# Side-chain replacements in a nanobody against a DUF192 protein

This site posed the problem of covering exposed rings while satisfying the polar groups scattered among them. The target, a DUF192 domain-containing protein from Pseudomonadota, offered loops carrying tryptophan, phenylalanine, histidine, proline and acidic residues, alongside a helical stretch with glutamine and arginine. Burying nonpolar surface is generally favorable, but burying a polar group without a partner has a cost.

Target sequence: MTRAGRFGALALAVLWGTASAAASDARLPLRIGPHAFQVELAATPQQRQRGLMGRTHLAADGGMLFVFEQPGRHCFWMHDTPLPLSIAFIDSAGRIASLADMQPRTETPHCPSADVRYALEVRQGEFQRRGITARMQVGGLPQ

Starting nanobody: QVQLQESGGGLVQPGGSLRLSCAASGTTDTLTFVGWYRQAPGKERELVASIQTNSPPYYAESVEGRFTISRDNVKNTLYLQMNSLKPEDTAMYYCRDLISDSWGQGTQVTVSS

Backbone model:
């Protein structure tokens, strides 16, 4: 009488702290008229706050797309940002509202002319070189 | 013309706390992009913390987890709660409205045993 039951011990691996936002190497393709960009995405508050700080290299068709949960007058600065950048502020409809060139390592705020849902940073001069201006449509934006 | 006045500095022992205040006047607009800076003797002025409407606060690495920036839009006042103070935090502390590029006169914080 009495079989001792064998219970398999389930090892519960407590996976803690894997929620660090791993830097994504995946690039998002964007298009503005005939011009293609392959950009990094900053969609969380932490990713947006870090932005391109400390970066010294960016491909000519590279950049970073900032995505905000809500439209707003989201201002940008160049704190701890050594790479000269240009920014395009993009409204909820995907249209460029305004653009600016930004001086490295400055804390001068650059604010959009209207409420925006996106901002695209690229190497300074890349918008001008390509004739990209306000009112142009940006394709490939995430919802 | 935004006018800024800091207060709340003083002498404190290591591990102590202080709360700085910066009262803004001369405008009816809310402060939308504001920050605290500090300058130790012989050093360049450095950003300590900033806050922008609809964004999380930014903190310099040296103060993250110890300092808290906050804003009261009704009083038009910026705050810096400084906990676990270290001798390295000794500096003149300034508030700045980044939009108007206005600075206060500063308040001294001294951390020594």
């Amino acid at each position: 009488m009495t079989r001792a039951g064998r219970f398999g011990a389930l090892a519960l691996a407590v996976l803690w702290g894997t929620a660090s936002a791993a830097a994504s190497d995946a690039r998002l393709p964007l298009r503005i008229g005939p011009h293609a960009f392959q950009v990094e995405l900053a969609a969380t508050p932490q990713q947006r706050q870090r932005g391109l700080m400390g970066r010294t290299h960016l491909a000519a068709d590279g950049g970073m797309l900032f995505v905000f949960e809500q439209p707003g007058r989201h201002c940008f600065w160049m704190h701890d940002t050594p790479l000269p950048l240009s920014i395009a502020f993009i409204d909820s409809a995907g249209r460029i509202a305004s653009l600016a060139d930004m001086q490295p390592r400055t804390e001068t705020p650059h604010c959009p002319s209207a409420d925006v849902r996106y901002a695209l940073e690229v190497r300074q001069g890349e918008f001008q070189r390509r004739g990209i201006t306000a009112r142009m449509q940006v394709g490939g934006l995430p919802q | 013309q935004v006018q800024l006045q800091e207060s709340g500095g003083g002498l404190v022992q290591p591990g102590g706390s202080l709360r700085l205040s910066c009262a803004a006047s001369g405008t009816t607009d809310t402060l939308t992009f504001v920050g605290w800076y500090r300058q130790a003797p012989g050093k360049e002025r450095e950003l300590v913390a900033s806050i922008q409407t609809n964004s999380p606060p930014y903190y310099a690495e040296s103060v993250e987890g110890r300092f808290t920036i906050s804003r009261d839009n009704v009083k038009n006042t910026l705050y810096l709660q400084m906990n676990s103070l270290k001798p390295e935090d000794t500096a003149m502390y300034y508030c700045r409205d980044l939009i108007s590029d206005s600075w206060g006169q500063g308040t001294q914080v001294t951390v020594s045993s």

All structures and changes in binding described here were computed, and none was measured. Numbering runs sequentially along each chain, without an antibody scheme. Each trial made one replacement in the baseline, meaning the best design up to that point.

## Trial 1: Leu98Lys

Leu98Lys came out far behind the starting design in the prediction. In the binder's CDR3, Leu98 had rested against the target's Trp77, Glu107 and Pro109. With lysine, the model found no reliable binding arrangement. A positive charge near Glu107 might look attractive, but the binder's Arg96 already formed a salt bridge there, and exchanging a branched hydrocarbon for a charged chain probably spoiled the packing on Trp77.

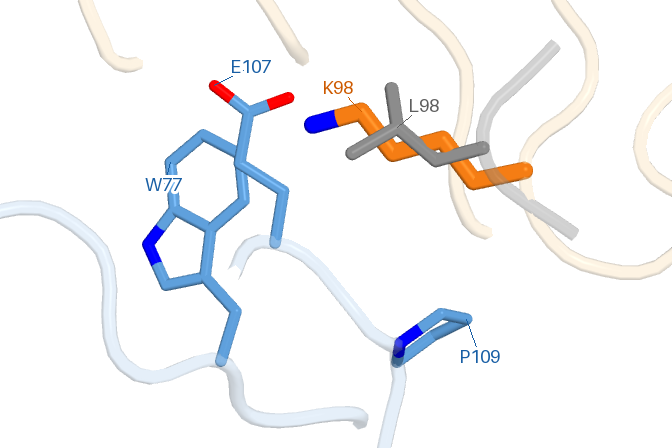
Leu98Lys beside the target's Trp77, Glu107 and Pro109, with the old side chain in gray, the new one in orange and target residues in blue. Dashes in these pictures mark polar contacts in a single prediction; only those that persist from model to model count as bonds in the text.

## Trial 2: Pro57Ser

Pro57Ser left predicted binding about where it was. The binder's Pro57, in CDR2, had made a backbone hydrogen bond to the target's Gln49, whereas serine only grazed that residue. Neither the proline ring nor that bond seemed essential, and the baseline kept proline.

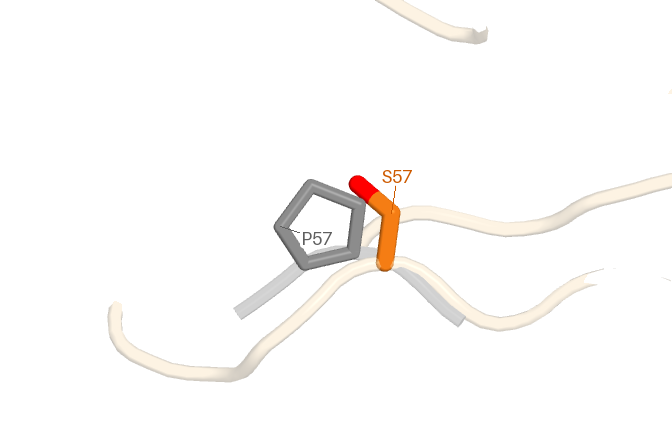
Pro57Ser, with no target residue near enough to be drawn.

## Trial 3: Phe33Arg

Phe33Arg made the nanobody much less likely to bind, by the model. Phe33, in the binder's CDR1, had lain against the target's Cys75, Trp77 and Pro109, and the arginine variant could not be placed with confidence. Those three residues formed a largely nonpolar surface, which presumably offered a charged guanidinium group little in return for the water it would shed.

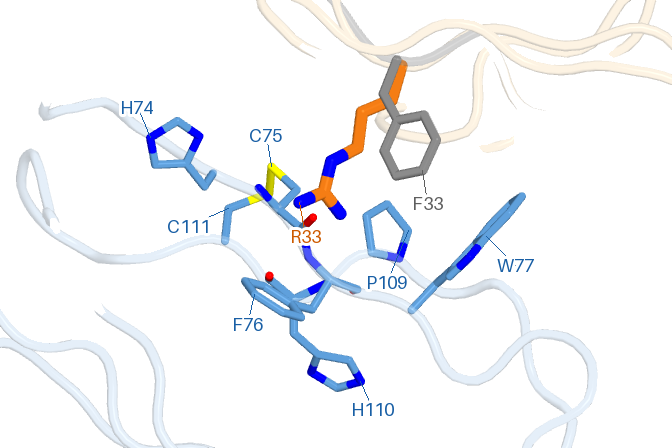
Phe33Arg, with the variant laid onto the earlier design's pose, near target residues including Cys75, Trp77 and Pro109.

## Trial 4: Tyr58Phe

With Tyr58Phe, the prediction was essentially level with the baseline. The binder's Tyr58, in CDR2, had packed against the target's Gln49 and His79 and hydrogen-bonded to His79. Phenylalanine lost the bond, kept both packing contacts and added the target's Met53 and Trp77. Either the extra packing made up for the hydroxyl, or the hydroxyl had contributed little. Tyrosine stayed.

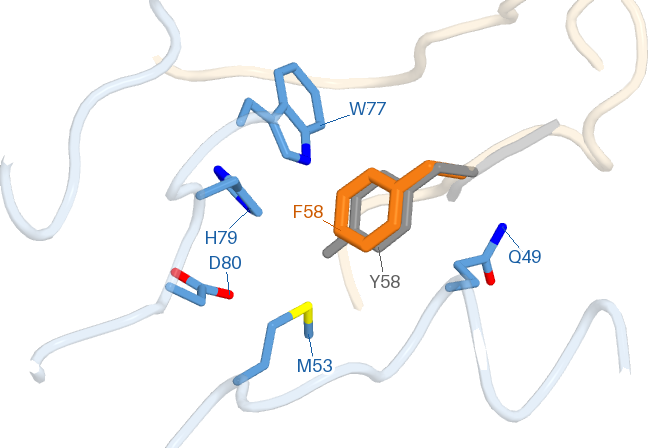
Tyr58Phe among the target's Gln49, Met53, Trp77, His79 and Asp80.

## Trial 5: Thr28Asp

Thr28Asp was expected neither to help nor to hurt, and it was not kept. Neither side chain made a lasting contact with the target from this position in the binder's CDR1, so the added charge probably just faced solvent.

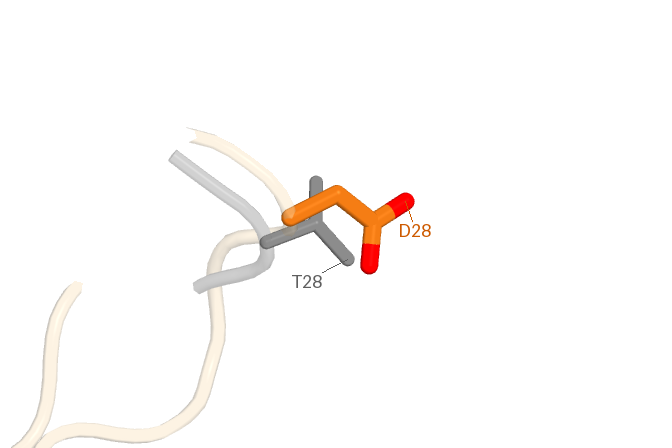
Thr28Asp, with no target residue within drawing range.

## Trial 6: Pro56Ala

Pro56Ala was predicted to bind more tightly and became the new baseline. The binder's Pro56, in CDR2, had leaned on the target's Pro45 and made a backbone hydrogen bond to Gln49. Alanine preserved both interactions and also reached Gln46 in the same helical stretch.

Elsewhere, the binder's Asn54 gained a backbone hydrogen bond to the target's Arg48, and its Ile99 met Cys75. The binder's Pro57 lost its bond to Gln49, and its Leu98 left Pro109. Removing the proline ring may have let CDR2 settle more comfortably against the helix, though no single contact could be credited.

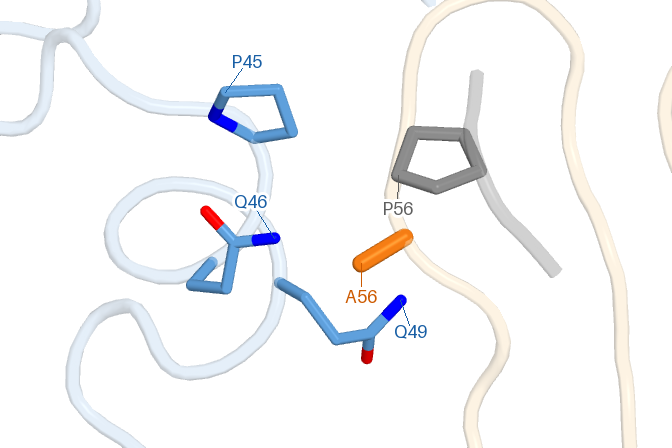
Pro56Ala next to the target's Pro45, Gln46 and Gln49.

## Trial 7: Phe33Tyr

Phe33Tyr fell far behind the new baseline in the prediction. Where the binder's phenylalanine had covered the target's Cys75, Trp77 and Pro109, tyrosine gave no trustworthy pose. The two differ by just a hydroxyl, which suggested that the ring's tip had either no spare room or no hydrogen-bonding partner. Being aromatic was evidently not enough.

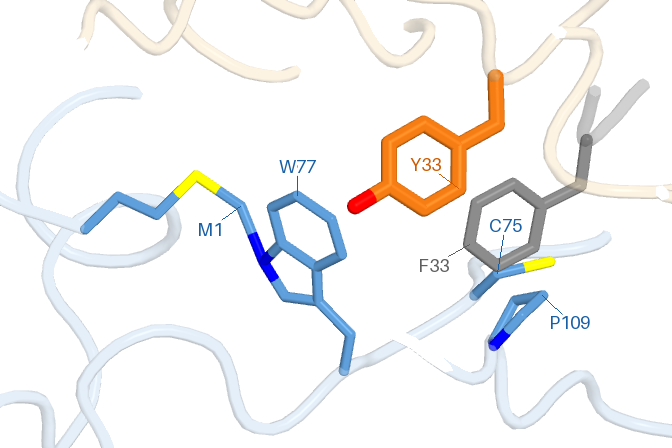
Phe33Tyr with the target's Cys75, Trp77 and Pro109, as well as Met1.

## Trial 8: Gln52Glu

Gln52Glu was expected to hurt binding badly. The binder's Gln52, in CDR2, had packed against the target's Cys75 and hydrogen-bonded to its backbone. Glutamate retained a backbone bond but not the packing, while the binder's Ala56 gained a main-chain hydrogen bond with the target's Pro45.

These modest shifts did not account for so large a drop. Since the two side chains are nearly the same shape, the likelier cause was the cost of partly burying a negative charge where a neutral amide had been.

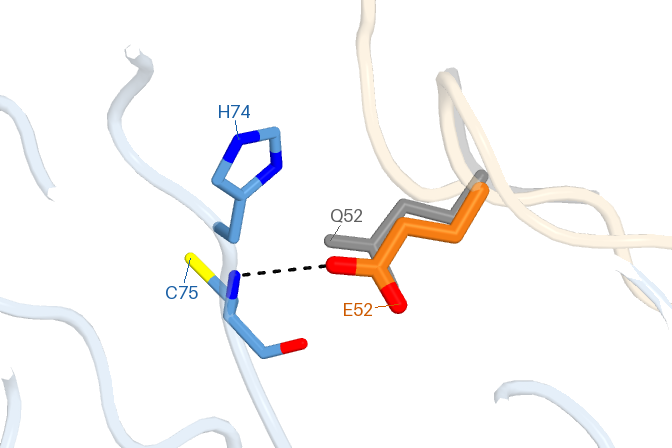
Gln52Glu beside the target's His74 and Cys75.

## Trial 9: Phe33Val

By the model, Phe33Val was far less likely to bind than the baseline. The binder's ring contacts with the target's Cys75, Trp77 and Pro109 gave way to a complex too uncertain to interpret. Valine is nonpolar, but it was probably too short to span those residues.

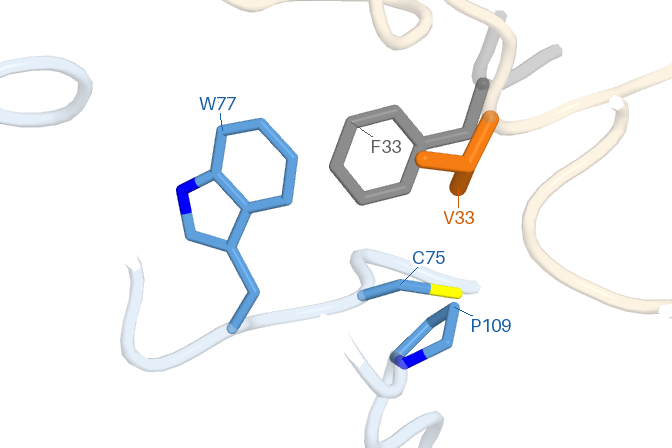
Phe33Val near the target's Cys75, Trp77 and Pro109.

## Trial 10: Phe33Leu

Phe33Leu was predicted to bind much more weakly. Of the binder phenylalanine's three target partners, leucine lost Cys75 and Trp77 and only brushed Pro109. The binder's Gln52 also stopped packing on Cys75. Its Ala56 gained the main-chain bond with the target's Pro45, but that did not rescue the design.

Taken with arginine, tyrosine and valine, this suggested that the position needed a broad, flat and wholly nonpolar side chain. Phe33 remained.

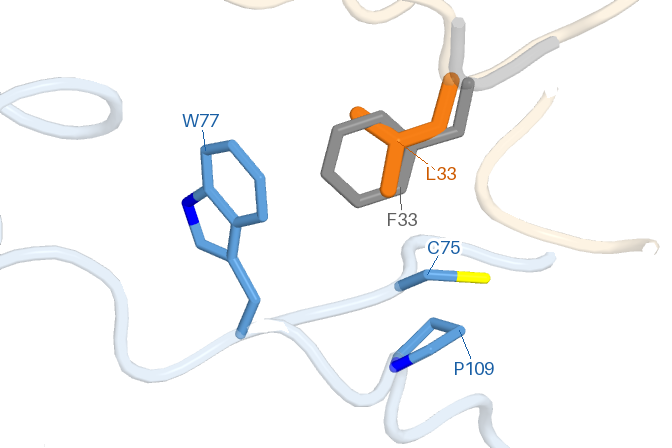
Phe33Leu facing the target's Cys75, Trp77 and Pro109.

## Trial 11: Ser55Phe

Ser55Phe came out far ahead in the prediction and was carried forward. Ser55, in the binder's CDR2, had made only glancing contact with the target's Pro45 and Gln49. Phenylalanine reached a different set of target residues: Arg48 in the helix, Phe68 on a strand and Phe76 in a loop. The binder's Asn54 also came to rest on Phe68, and its Ala56 formed the main-chain bond with Pro45.

The larger side chain probably buried surface that serine had left uncovered. The Pro45 bond was a less convincing explanation by itself, having also appeared in two much poorer variants.

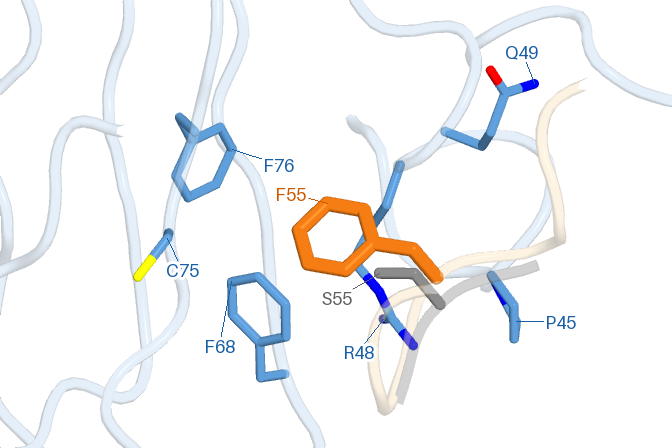
Ser55Phe among target residues including Arg48, Phe68 and Phe76.

## Trial 12: Ile99Leu

Ile99Leu made no appreciable difference to predicted binding. In this baseline, Ile99 of the binder's CDR3 touched the target's Cys75, and leucine touched both Cys75 and Pro109. Moving the branch point added a contact without an evident benefit, so isoleucine was retained.

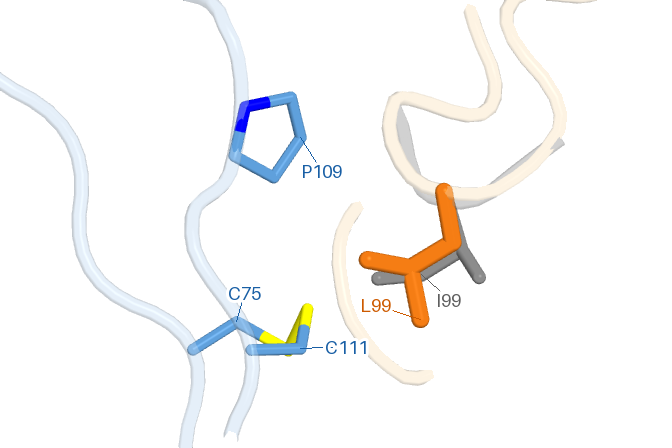
Ile99Leu beside the target's Cys75, Pro109 and Cys111.

## Trial 13: Asn54Asp

The Asn54Asp variant was about as likely to bind as the baseline, by the model, and was not adopted. At this CDR2 position, the binder's aspartate kept asparagine's backbone hydrogen bond to the target's Arg48 and its packing on Phe68, and added contact with His74. No salt bridge with Arg48 appeared. The same amide-to-acid change had been costly at binder position 52, so position 54 may have left the charge better exposed to water.

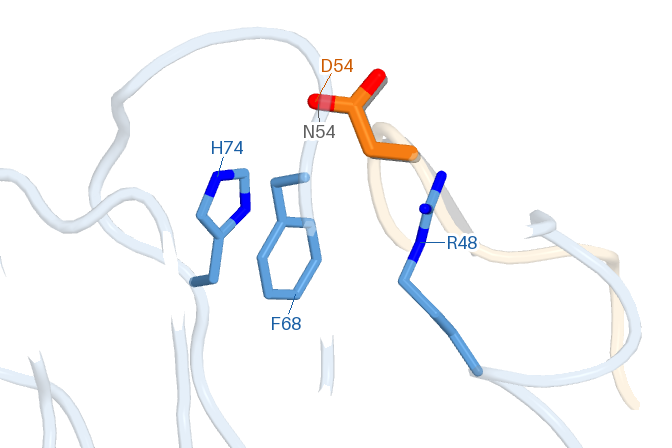
Asn54Asp near the target's Arg48, Phe68 and His74.

## Trial 14: Ala56Val

Ala56Val was predicted to weaken binding sharply. The binder's Ala56 had packed against the target's Pro45, Gln46 and Gln49, with its main chain bonded to that of Pro45. Valine touched the same three residues but exchanged that bond for a backbone hydrogen bond to Gln49.

The bond exchange alone was a doubtful explanation, because alanine had improved on proline while still bonded to Gln49. More plausibly, there was little room against the helix, and alanine's methyl fitted better than either a proline ring or a branched valine.

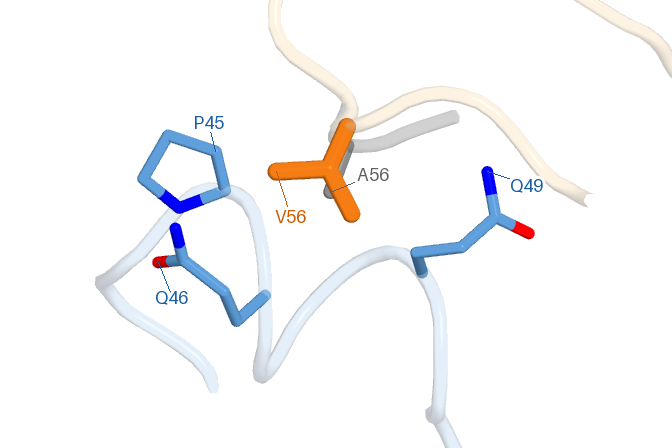
Ala56Val against the target's Pro45, Gln46 and Gln49.

## Trial 15: Gln52Asn

Gln52Asn came out ahead in the prediction and took over as the baseline. Glutamine and asparagine both hydrogen-bonded to the backbone of the target's Cys75. Elsewhere, the binder's Arg96 regained its salt bridge with the target's Glu107, which had lapsed since the starting design. The binder's Ser50 lost contact with Trp77, and its Tyr58 with Met53.

The contacts did not clearly explain the gain. A shorter amide may have made the same bond with less flexibility to give up, while avoiding the charge that glutamate had brought.

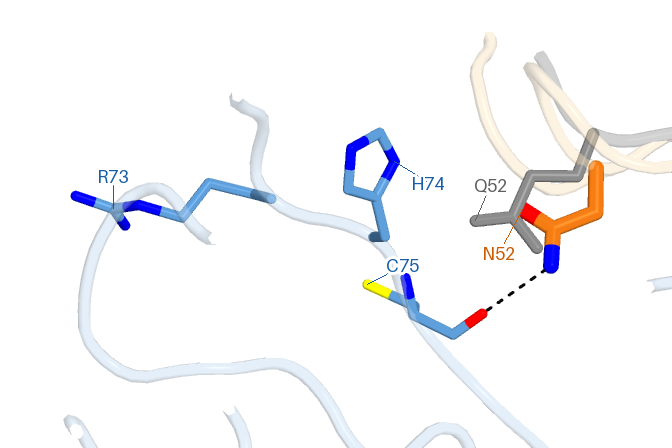
Gln52Asn beside the target's Arg73, His74 and Cys75.

## Trial 16: Ile99Leu

Tried on the Asn52 baseline, Ile99Leu again came out level in the prediction. This time both binder side chains packed against the target's Cys75 and Pro109. The binder's Ser50 and Tyr58 recovered their respective contacts with Trp77 and Met53, to no apparent effect. Either isomer seemed to suit this nonpolar spot, and Ile99 stayed.

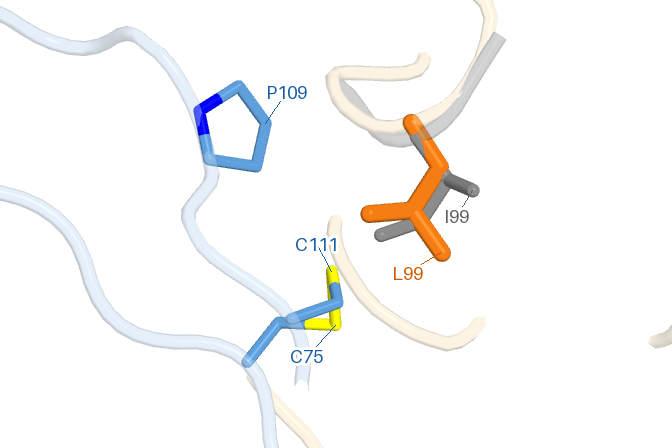
Ile99Leu with the target's Cys75, Pro109 and Cys111.

## Trial 17: Phe55Tyr

Phe55Tyr was predicted to bind about as tightly as the baseline and was set aside. The binder's tyrosine kept phenylalanine's contacts with the target's Arg48 and Phe68, traded Phe76 for Gln49, and hydrogen-bonded to the backbone of Cys75. The neighboring binder residue, Asn54, lost its contact with Phe68. Unlike position 33, this position accommodated a hydroxyl, perhaps because a partner was within reach.

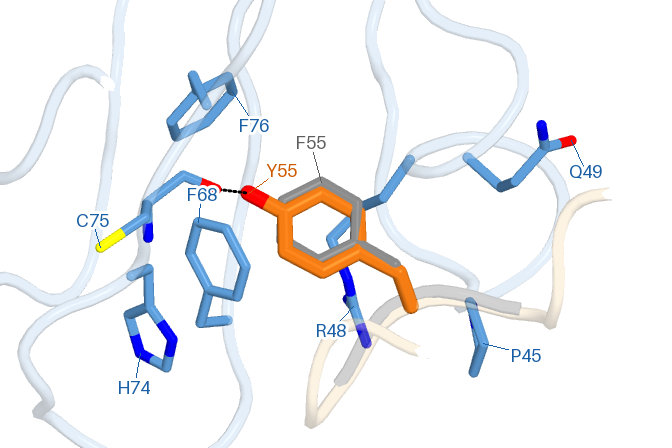
Phe55Tyr among target residues including Arg48, Gln49, Phe68 and Cys75.

## Trial 18: Phe55Lys

For Phe55Lys, the predicted change in binding was negligible, so phenylalanine stayed. The binder's lysine kept contact with the target's Arg48 and Phe76 and exchanged Phe68 for Gln49, while the binder's Tyr58 picked up Met53.

The earlier gain over serine therefore did not seem to require an aromatic ring. Lysine's methylene groups could plausibly cover similar surface while its charged tip stayed in water. What phenylalanine, tyrosine and lysine shared was reach.

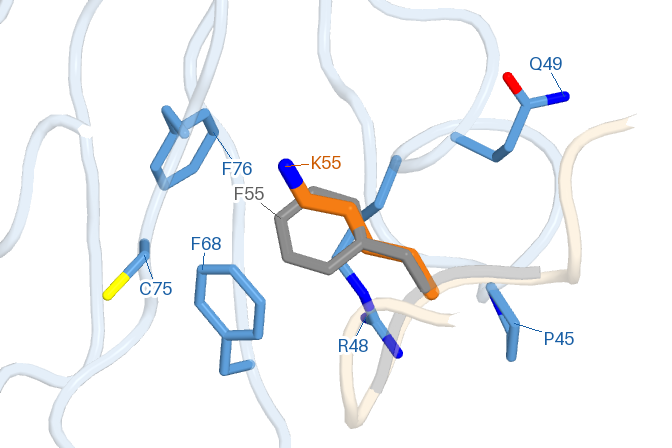
Phe55Lys among target residues including Arg48, Gln49, Phe68 and Phe76.

## The best design and what the predictions favored

The best design combined Gln52Asn + Ser55Phe + Pro56Ala, all in CDR2. It came out far ahead of the starting nanobody in the prediction, with a confidently modelled interface.

Final nanobody: QVQLQESGGGLVQPGGSLRLSCAASGTTDTLTFVGWYRQAPGKERELVASINTNFAPYYAESVEGRFTISRDNVKNTLYLQMNSLKPEDTAMYYCRDLISDSWGQGTQVTVSS

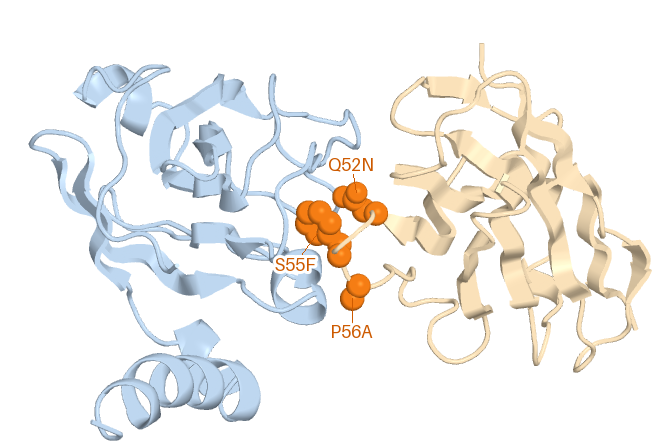
The whole final complex, with the target in pale blue, the binder in pale orange and the side chains that differ from the start as orange spheres.

On the target's Cys75, Trp77 and Pro109, the predictions favored nonpolar cover: phenylalanine at binder position 33, leucine over lysine at 98, and either isoleucine or leucine at 99. Around that patch, the binder's Tyr37 and Arg96 bonded to the target's Glu107, and its Leu47 lay on Trp77, His79 and Glu107. Those three binder positions were never varied, so their importance remained untested.

In the binder's CDR2, the predictions favored a short neutral amide at 52 for the target's Cys75 backbone, a long side chain at 55 to reach Arg48 and the nearby phenylalanines, and a small alanine at 56 against the helix. Binder positions 28, 54, 57 and 58 tolerated the one alternative each was given. The choices to avoid, by the model, were arginine, tyrosine, valine or leucine at 33, lysine at 98, glutamate at 52 and valine at 56.